Researcher: The starting design is a 65-residue minibinder against peptide deformylase from Actinomarinicola tropica. How does it sit?

Target: MLPAPVLSTRAEEVTAFGAESRALADDLLDTMRASAHSVGIAAPQIGVGLRAFALDVTGHKKADSCHGEVVLFNPEVVLATGRDVGREGCMSVPDLTGDVARRTHVVVRGLDPDGVERVLECNAFEARAVQHEIDHLDGHLFLDRVVAADRVFPRRVYR

Starting binder: SESFYRRQLRIALRLYREAKRKYERAKREGTVSEEELERRREHLRPMREVLIKIARKEGLEEMLQ

Predicted starting complex, target first:
């Protein structure tokens, strides 16, 4: 289905912002909105080897910070504190979930689709979601980060 | 280089095998209760089933060896 190298390698930074970056942002948002259970999507998950993701934790029970619907290019975590364990899954790993430790407070810097700098202070579930998406840009799966060998589980199929 | 599905399965099988080794050691050495052994069996069994399913779906059955 998806090209293996795109999901398994470090995605490349975006250096020009205009029609193509806006189109990628639209594709990410369309994909995220079409998924009933996704709060985020990284460009490698739609076959694009560029450092971009979309995220929206609006309405999530465990969310505290919430920046609404966000598309961020060339993201960098510039501050991270705290640690908590939580269950993760993603559309690229349809059969499994796992318990993953993440930092509970992060500050992320990046660019919006027009190349304008954004700085997002994220905590709780939004911090988890952002770190999950950035891992995809670095060629990592949540499976790489499960806290123990017995903390990976079959995924329940939703109807 | 490594296909995405092969990498996913490789990681998941490694975790499963580690959990199975820990279960077998604990059972052999008597270091945990029978209730805990049952809990571990109930984790291992459905994990084995889903990993076999993944391997068959992706044509990677050789990895189950």
């Amino acid at each position: 289905m998806l090209p293996a190298p795109v999901l398994s390698t470090r995605a490349e930074e975006v250096t020009a912002f205009g029609a193509e970056s806006r189109a990628l942002a639209d594709d990410l948002l369309d994909t995220m909105r079409a998924s009933a259970h996704s709060v985020g999507i990284a460009a490698p998950q739609i076959g694009v080897g560029l450092r971009a993701f979309a995220l929206d934790v609006t309405g999530h029970k465990k969310a505290d910070s919430c920046h609404g619907e966000v598309v961020l290019f060339n993201p960098e975590v510039v501050l991270a504190t705290g640690r908590d364990v939580g269950r993760e899954g993603c559309m690229s790993v349809p059969d499994l979930t796992g318990d993953v430790a993440r930092r509970t407070h992060v500050v992320v810097r990046g660019l919006d689709p027009d190349g304008v700098e954004r700085v997002l202070e994220c905590n709780a579930f939004e911090a988890r979601a952002v770190q999950h998406e950035i891992d995809h840009l670095d060629g990592h799966l949540f499976l790489d980060r499960v806290v123990a060998a017995d903390r990976v589980f079959p995924r329940r199929v939703y109807r | 280089s490594e296909s995405f599905y092969r990498r996913q399965l490789r990681i998941a099988l490694r975790l499963y095998r580690e959990a199975k080794r820990k279960y077998e050691r604990a059972k052999r050495e008597g270091t945990v209760s029978e209730e805990e052994l049952e809990r571990r069996r109930e984790h291992l069994r459905p994990m084995r089933e889903v990993l076999i399913k993944i391997a068959r779906k992706e044509g990677l059955e050789e990895m189950l060896q």

Modeller: Every structure and binding outcome here is predicted, not measured. Along the binder's first helix, F4, Q8, I11 and L15 cover a largely nonpolar target surface running from L7 through V93 and L143 to A149, while R7 forms a salt bridge with target D144. The second helix lays H43, M47, V50 and I54 across target D95, L96 and V152 to P154.

Researcher: Take binder substitutions E2→K and L15→F. E2 grazes target A4; L15 rests on target V146 and A149. How does this mutant compare with the reference, our best design so far?

Modeller: It is predicted to bind far worse, with no reliable placement. Phenylalanine may crowd leucine's site, though either substitution could be responsible.

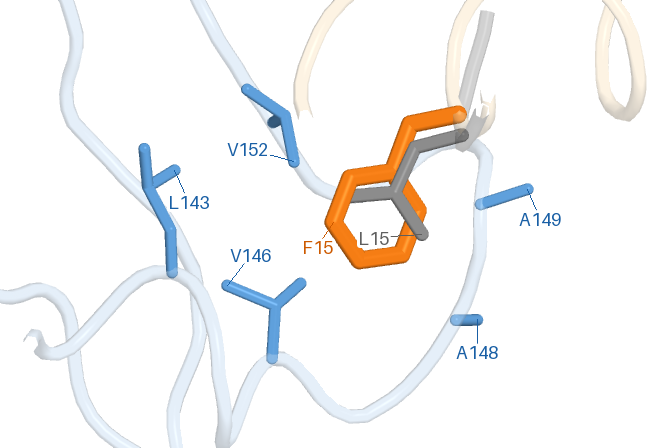
L15→F near target V146, A149 and V152, with the old side chain gray, the new orange and target residues blue. Only one of the repeated predictions is pictured each time, with dashes for its possible hydrogen bonds; a bond that most other predictions lack is treated as absent in the text.

Researcher: Q8 contacts target V93, and A19 meets target A149 and D150. Is Q8→M with A19→F beneficial, detrimental or neutral?

Modeller: Beneficial, by prediction, so both carry forward. M8 adds target L141 and L143, while F19 keeps alanine's partners. Flexible, nonpolar methionine probably suits this greasy patch, outweighing the lost hydrogen bond from binder H43 to target D150 and salt bridge from binder K57 to target D95. Neither substitution is isolated, however.

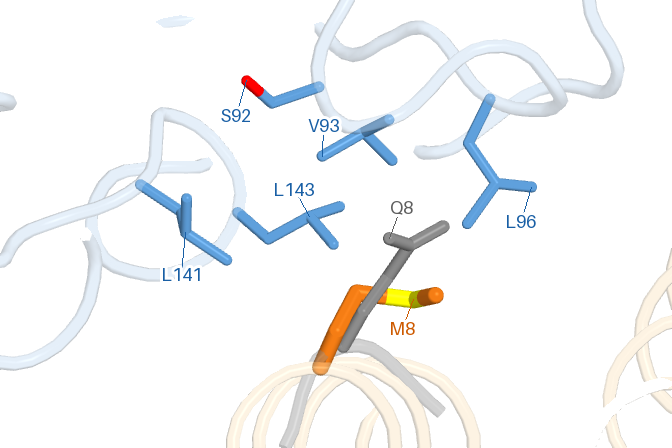
Q8→M beside target V93, L141 and L143.

Researcher: Y5 now lacks a steady partner; H43 touches target D150 and F153 and hydrogen-bonds to V152's backbone. Does Y5→M with H43→M bind less well?

Modeller: Yes, much less well in the prediction. M5 stays unengaged, and M43 retains only target D150. Methionine cannot replace histidine's hydrogen bond, a likely cause.

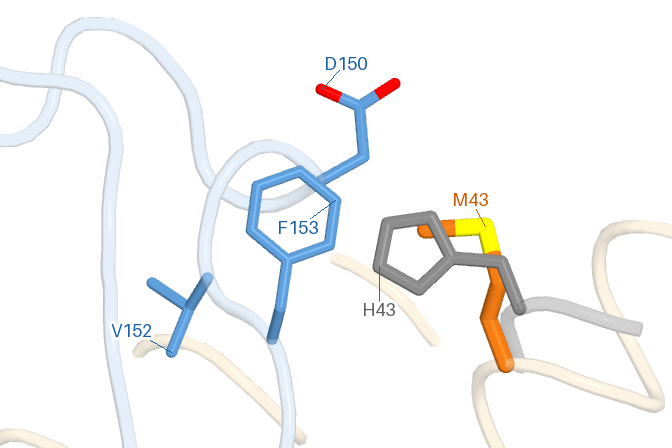
H43→M beside target D150, V152 and F153.

Researcher: F4 lies against target L7, S92 and L141; L51 brushes target L96. Does F4→Y with L51→Q cost anything?

Modeller: Yes, much predicted binding is lost, and the placement becomes uncertain. Glutamine might disturb nonpolar packing around position 51, but tyrosine's role is unresolved.

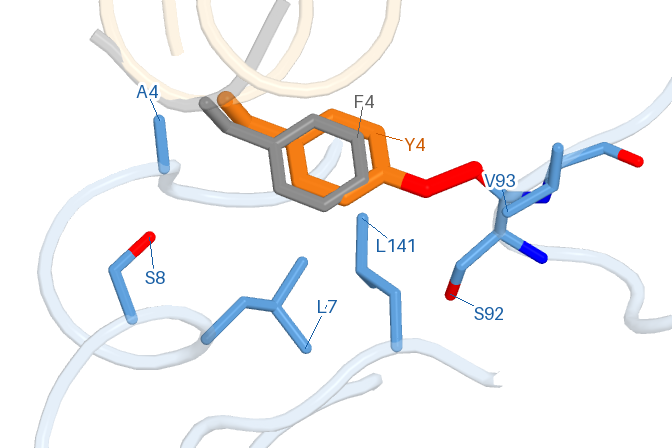
F4→Y near target L7, S92 and L141.

Researcher: Would E18→G, F19→E, H43→I and P46→I outcompete the reference? E18 meets target A149, F19 target A149 and D150, H43 holds the V152 backbone, and P46 skims target P154.

Modeller: No, the mutant would plausibly lose badly; no convincing complex emerges. Glycine can destabilize helices, glutamate may repel target D150, and isoleucine lacks histidine's hydrogen bonding.

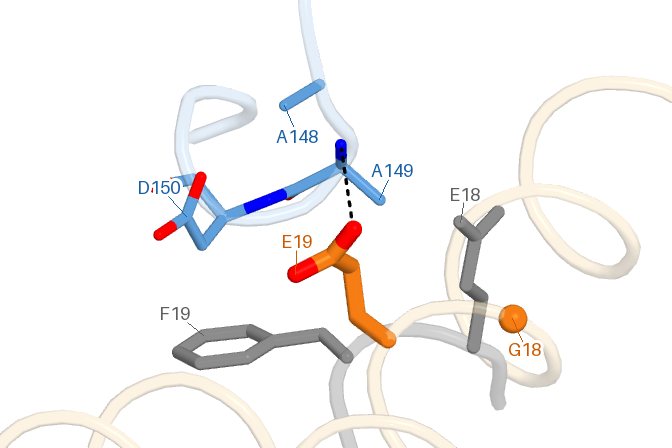
F19→E and E18→G near target A149 and D150.

Researcher: Consider R7→S, A12→H, F19→L and P46→D. R7 pairs with target D144, A12 grazes target L96, and F19 and P46 sit as before. Do they raise, lower or preserve binding?

Modeller: They lower predicted binding sharply, leaving no dependable pose. Serine cannot form the salt bridge, one possible cause among several.

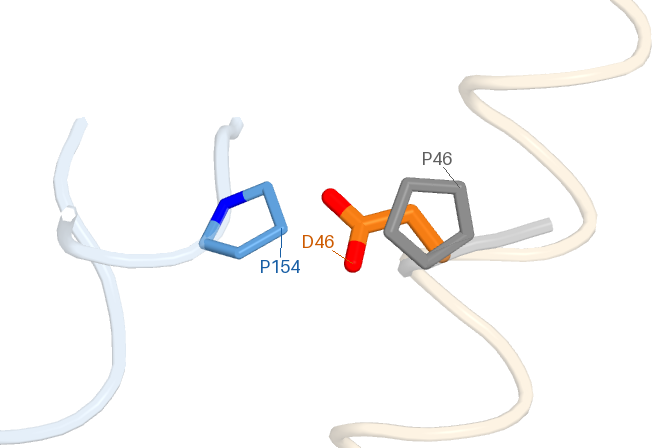
P46→D near target P154, overlaid on the reference pose.

Researcher: S1 touches target A4, and E18 target A149. How does S1→L with E18→Y compare?

Modeller: It is expected to bind far worse, without a settled position. The original contacts don't explain why.

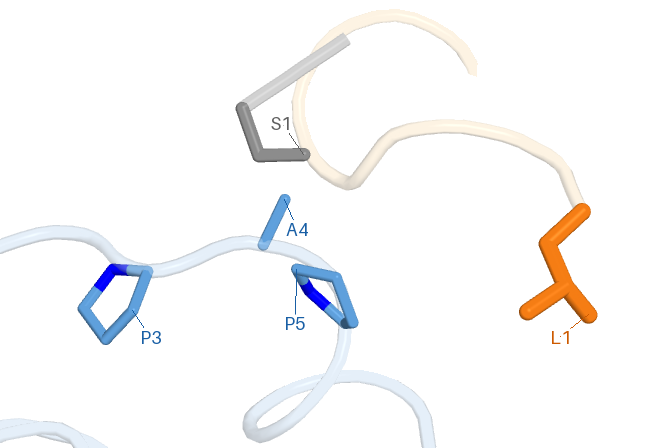
S1→L near target P3, A4 and P5, overlaid on the reference pose.

Researcher: Which label fits F4→L, M8→I, E18→L and I54→K? F4 and M8 share target L141, E18 meets target A149, and I54 target D95.

Modeller: Strongly detrimental, as modelled, with no credible placement. Branched isoleucine may lack methionine's reach, but the other substitutions cloud that inference.

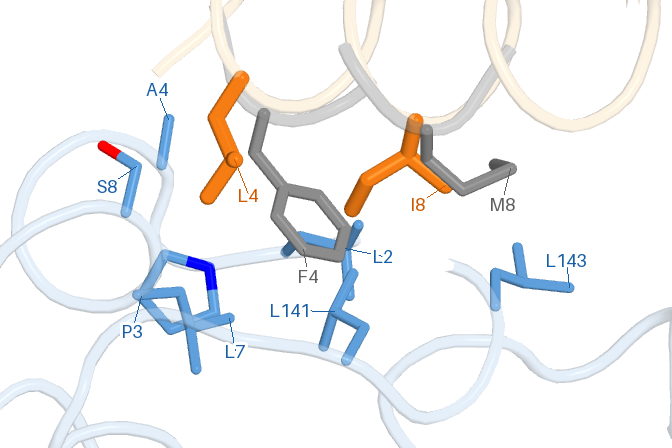
F4→L and M8→I near target L7, L141 and L143.

Researcher: F4 still covers target L7, S92 and L141; R14 has no regular partner. Does F4→D with R14→D bind less well?

Modeller: No, it is predicted to bind better and becomes the reference. D4 contacts target P5 and L7, hydrogen-bonding to L7's backbone and to S8. Its short carboxylate seems well placed for these donors. D14 makes no steady contact but could contribute indirectly.

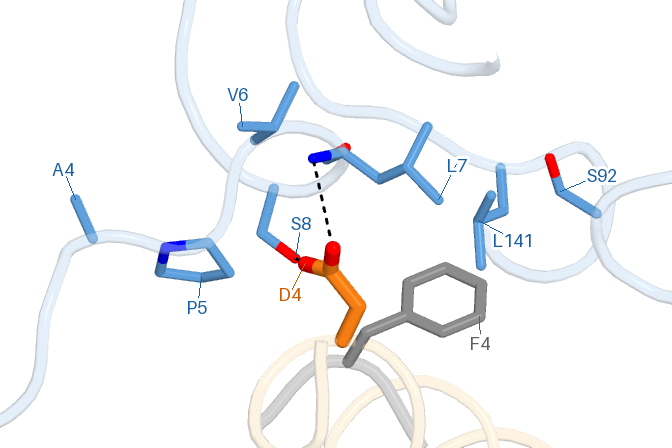
F4→D beside target P5, L7 and S8.

Researcher: Do D4→F, L9→F, F19→A and P46→E cost anything? D4 makes those hydrogen bonds, L9 has no partner, F19 meets target A149 and D150, and P46 now rests on target P154.

Modeller: Yes, predicted binding falls. F4 regains its earlier packing but sacrifices the hydrogen bonds, probably a poor trade. F9 stays unengaged, A19 keeps the same partners, and E46 only skims target P154.

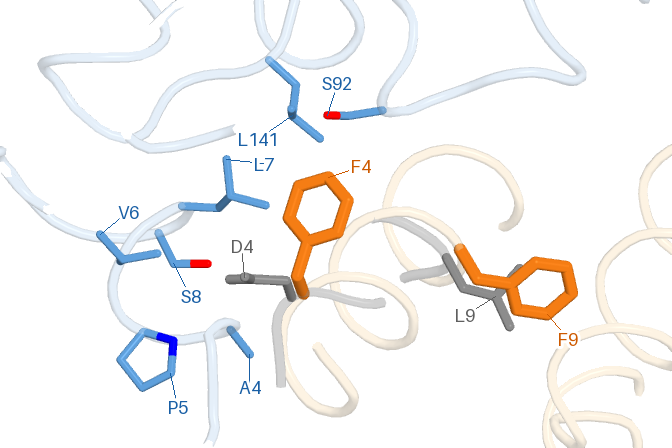
D4→F and L9→F, with target P5, L7, S8 and S92.

Researcher: P46 contacts target P154; E62 has no steady contact. Would P46→K with E62→D outcompete the reference?

Modeller: Plausibly not; they are predicted to be evenly matched, so the reference stays. K46 loosens from target P154 while binder V50 picks it up, perhaps compensating.

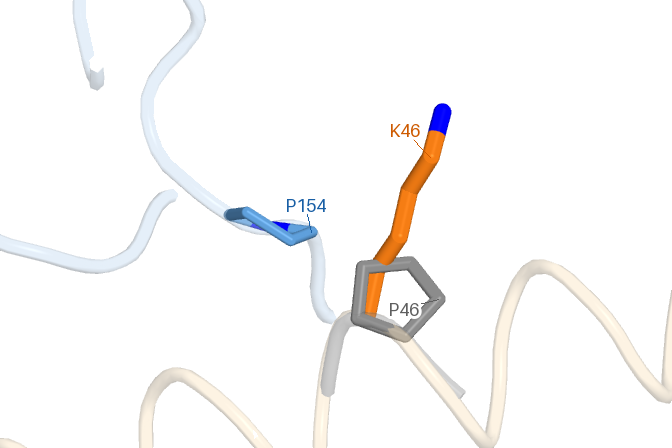
P46→K beside target P154.

Researcher: Consider K27→E and E58→Y, where neither original residue steadily contacts the target. Do they raise, lower or preserve binding?

Modeller: They greatly lower computed binding. Y58 grazes target P94, and binder I54 leaves target D95. Such small changes hardly explain the drop.

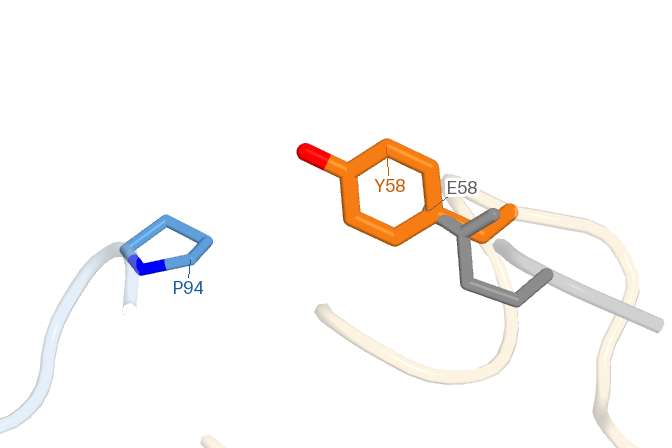
E58→Y near target P94.

Researcher: How do D4→H, R7→Q, L15→M and P46→S compare? D4 hydrogen-bonds to target L7 and S8, R7 pairs with target D144, L15 covers target V146, A149 and V152, and P46 meets target P154.

Modeller: The mutant is predicted to bind far worse. H4 hydrogen-bonds to target S92's backbone instead, and Q7 loses the salt bridge. M15 keeps its partners, S46 loosens, and binder M8 loses target L141. Disrupting both polar anchors probably matters most.

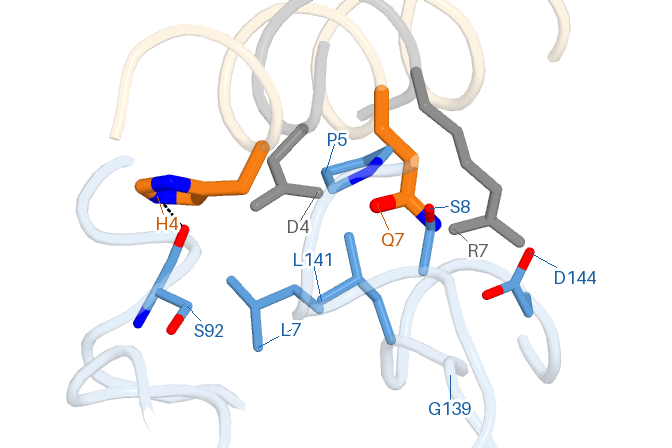
D4→H and R7→Q near target L7, S8, S92 and D144.

Researcher: Which label fits K27→E, P46→K, I54→L and E58→Y? P46 touches target P154 and I54 target D95; the others have no steady partners.

Modeller: Beneficial in the prediction, and all four carry forward. L54 reaches target P94 and L96, and binder V50 adds target L96 and P154, although binder H43 leaves target D150. Leucine's shape may seat the second helix better. The other substitutions appeared earlier without a gain, which points to L54, perhaps only in combination.

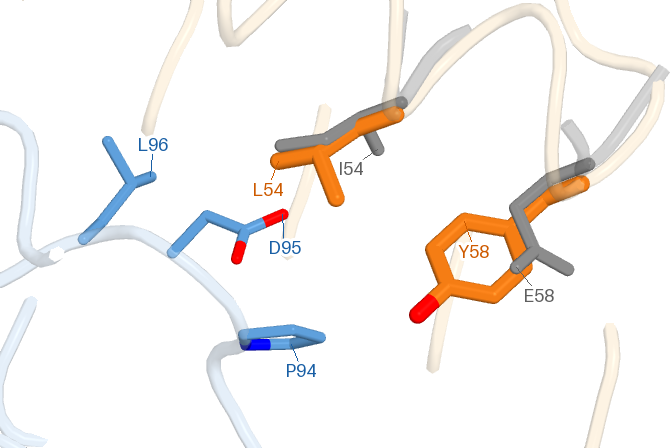
I54→L and E58→Y near target P94, D95 and L96.

Researcher: D4 now also hydrogen-bonds to target V6's backbone; M47 spans target L96, V152, F153 and P154. Does D4→E with M47→F bind less well?

Modeller: Yes, less well by prediction. E4 loses the hydrogen bonds, and F47 keeps only target L96 and V152. Binder M8 and L54 also shed contacts. Glutamate may be too long and phenylalanine too rigid.

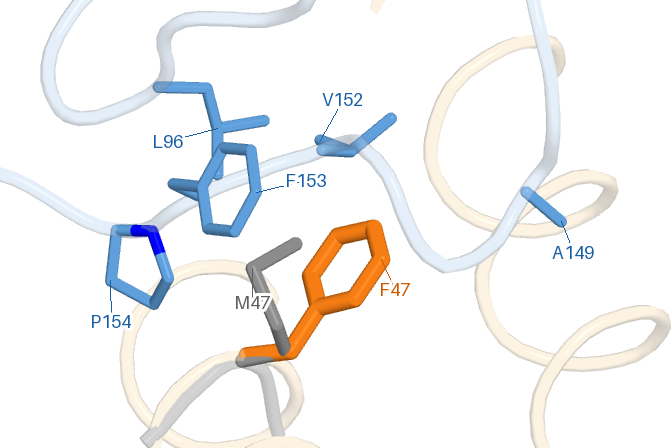
M47→F near target L96, V152, F153 and P154.

Researcher: Do S3→T, D4→E, R7→M and L51→N cost anything? S3 brushes target P5 and L51 target L96; D4 holds target V6 to S8, and R7 target S8 and D144.

Modeller: Yes, the predicted loss is large, with no trustworthy pose. Altering both polar anchors is a plausible cause, though asparagine could also disturb packing.

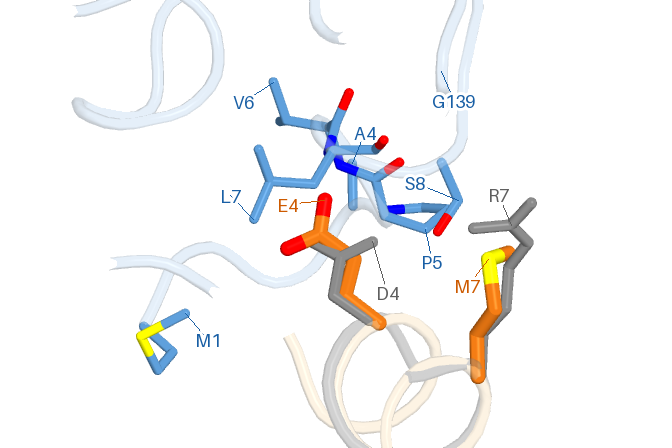
D4→E and R7→M near target V6, L7 and S8, overlaid on the reference pose.

Researcher: Which design is best overall?

Modeller: The one carrying F4→D, Q8→M, R14→D, A19→F, K27→E, P46→K, I54→L and E58→Y. It is predicted to bind far better than the start, with a confidently modelled interface.

Final binder: SESDYRRMLRIALDLYREFKRKYERAEREGTVSEEELERRREHLRKMREVLIKLARKYGLEEMLQ

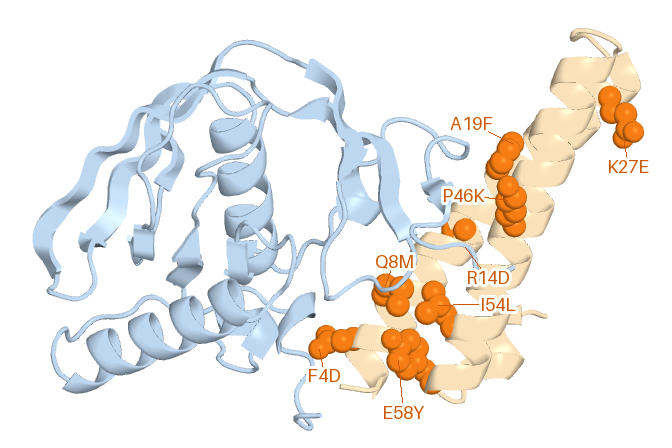
The final complex, target pale blue and binder pale orange, with changed side chains as orange spheres.

Researcher: What does this target want from a binder?

Modeller: The predictions favor nonpolar packing secured by polar anchors: short, acidic D4 for target V6 to S8, positive R7 for target D144, and hydrogen-bonding H43 for target V152's backbone. On the first helix, binder M8, I11, L15 and F19 cover the target from V93 and L143 to A149. On the second, flexible M47, with V50 and L54, covers target P94 to L96 and V152 to P154.

They argue against lengthening D4, removing R7's charge or H43's hydrogen bond, placing aromatic rings at binder 15 or 47, and making binder L51 polar. Every mutant combined substitutions, so each individual preference remains an inference.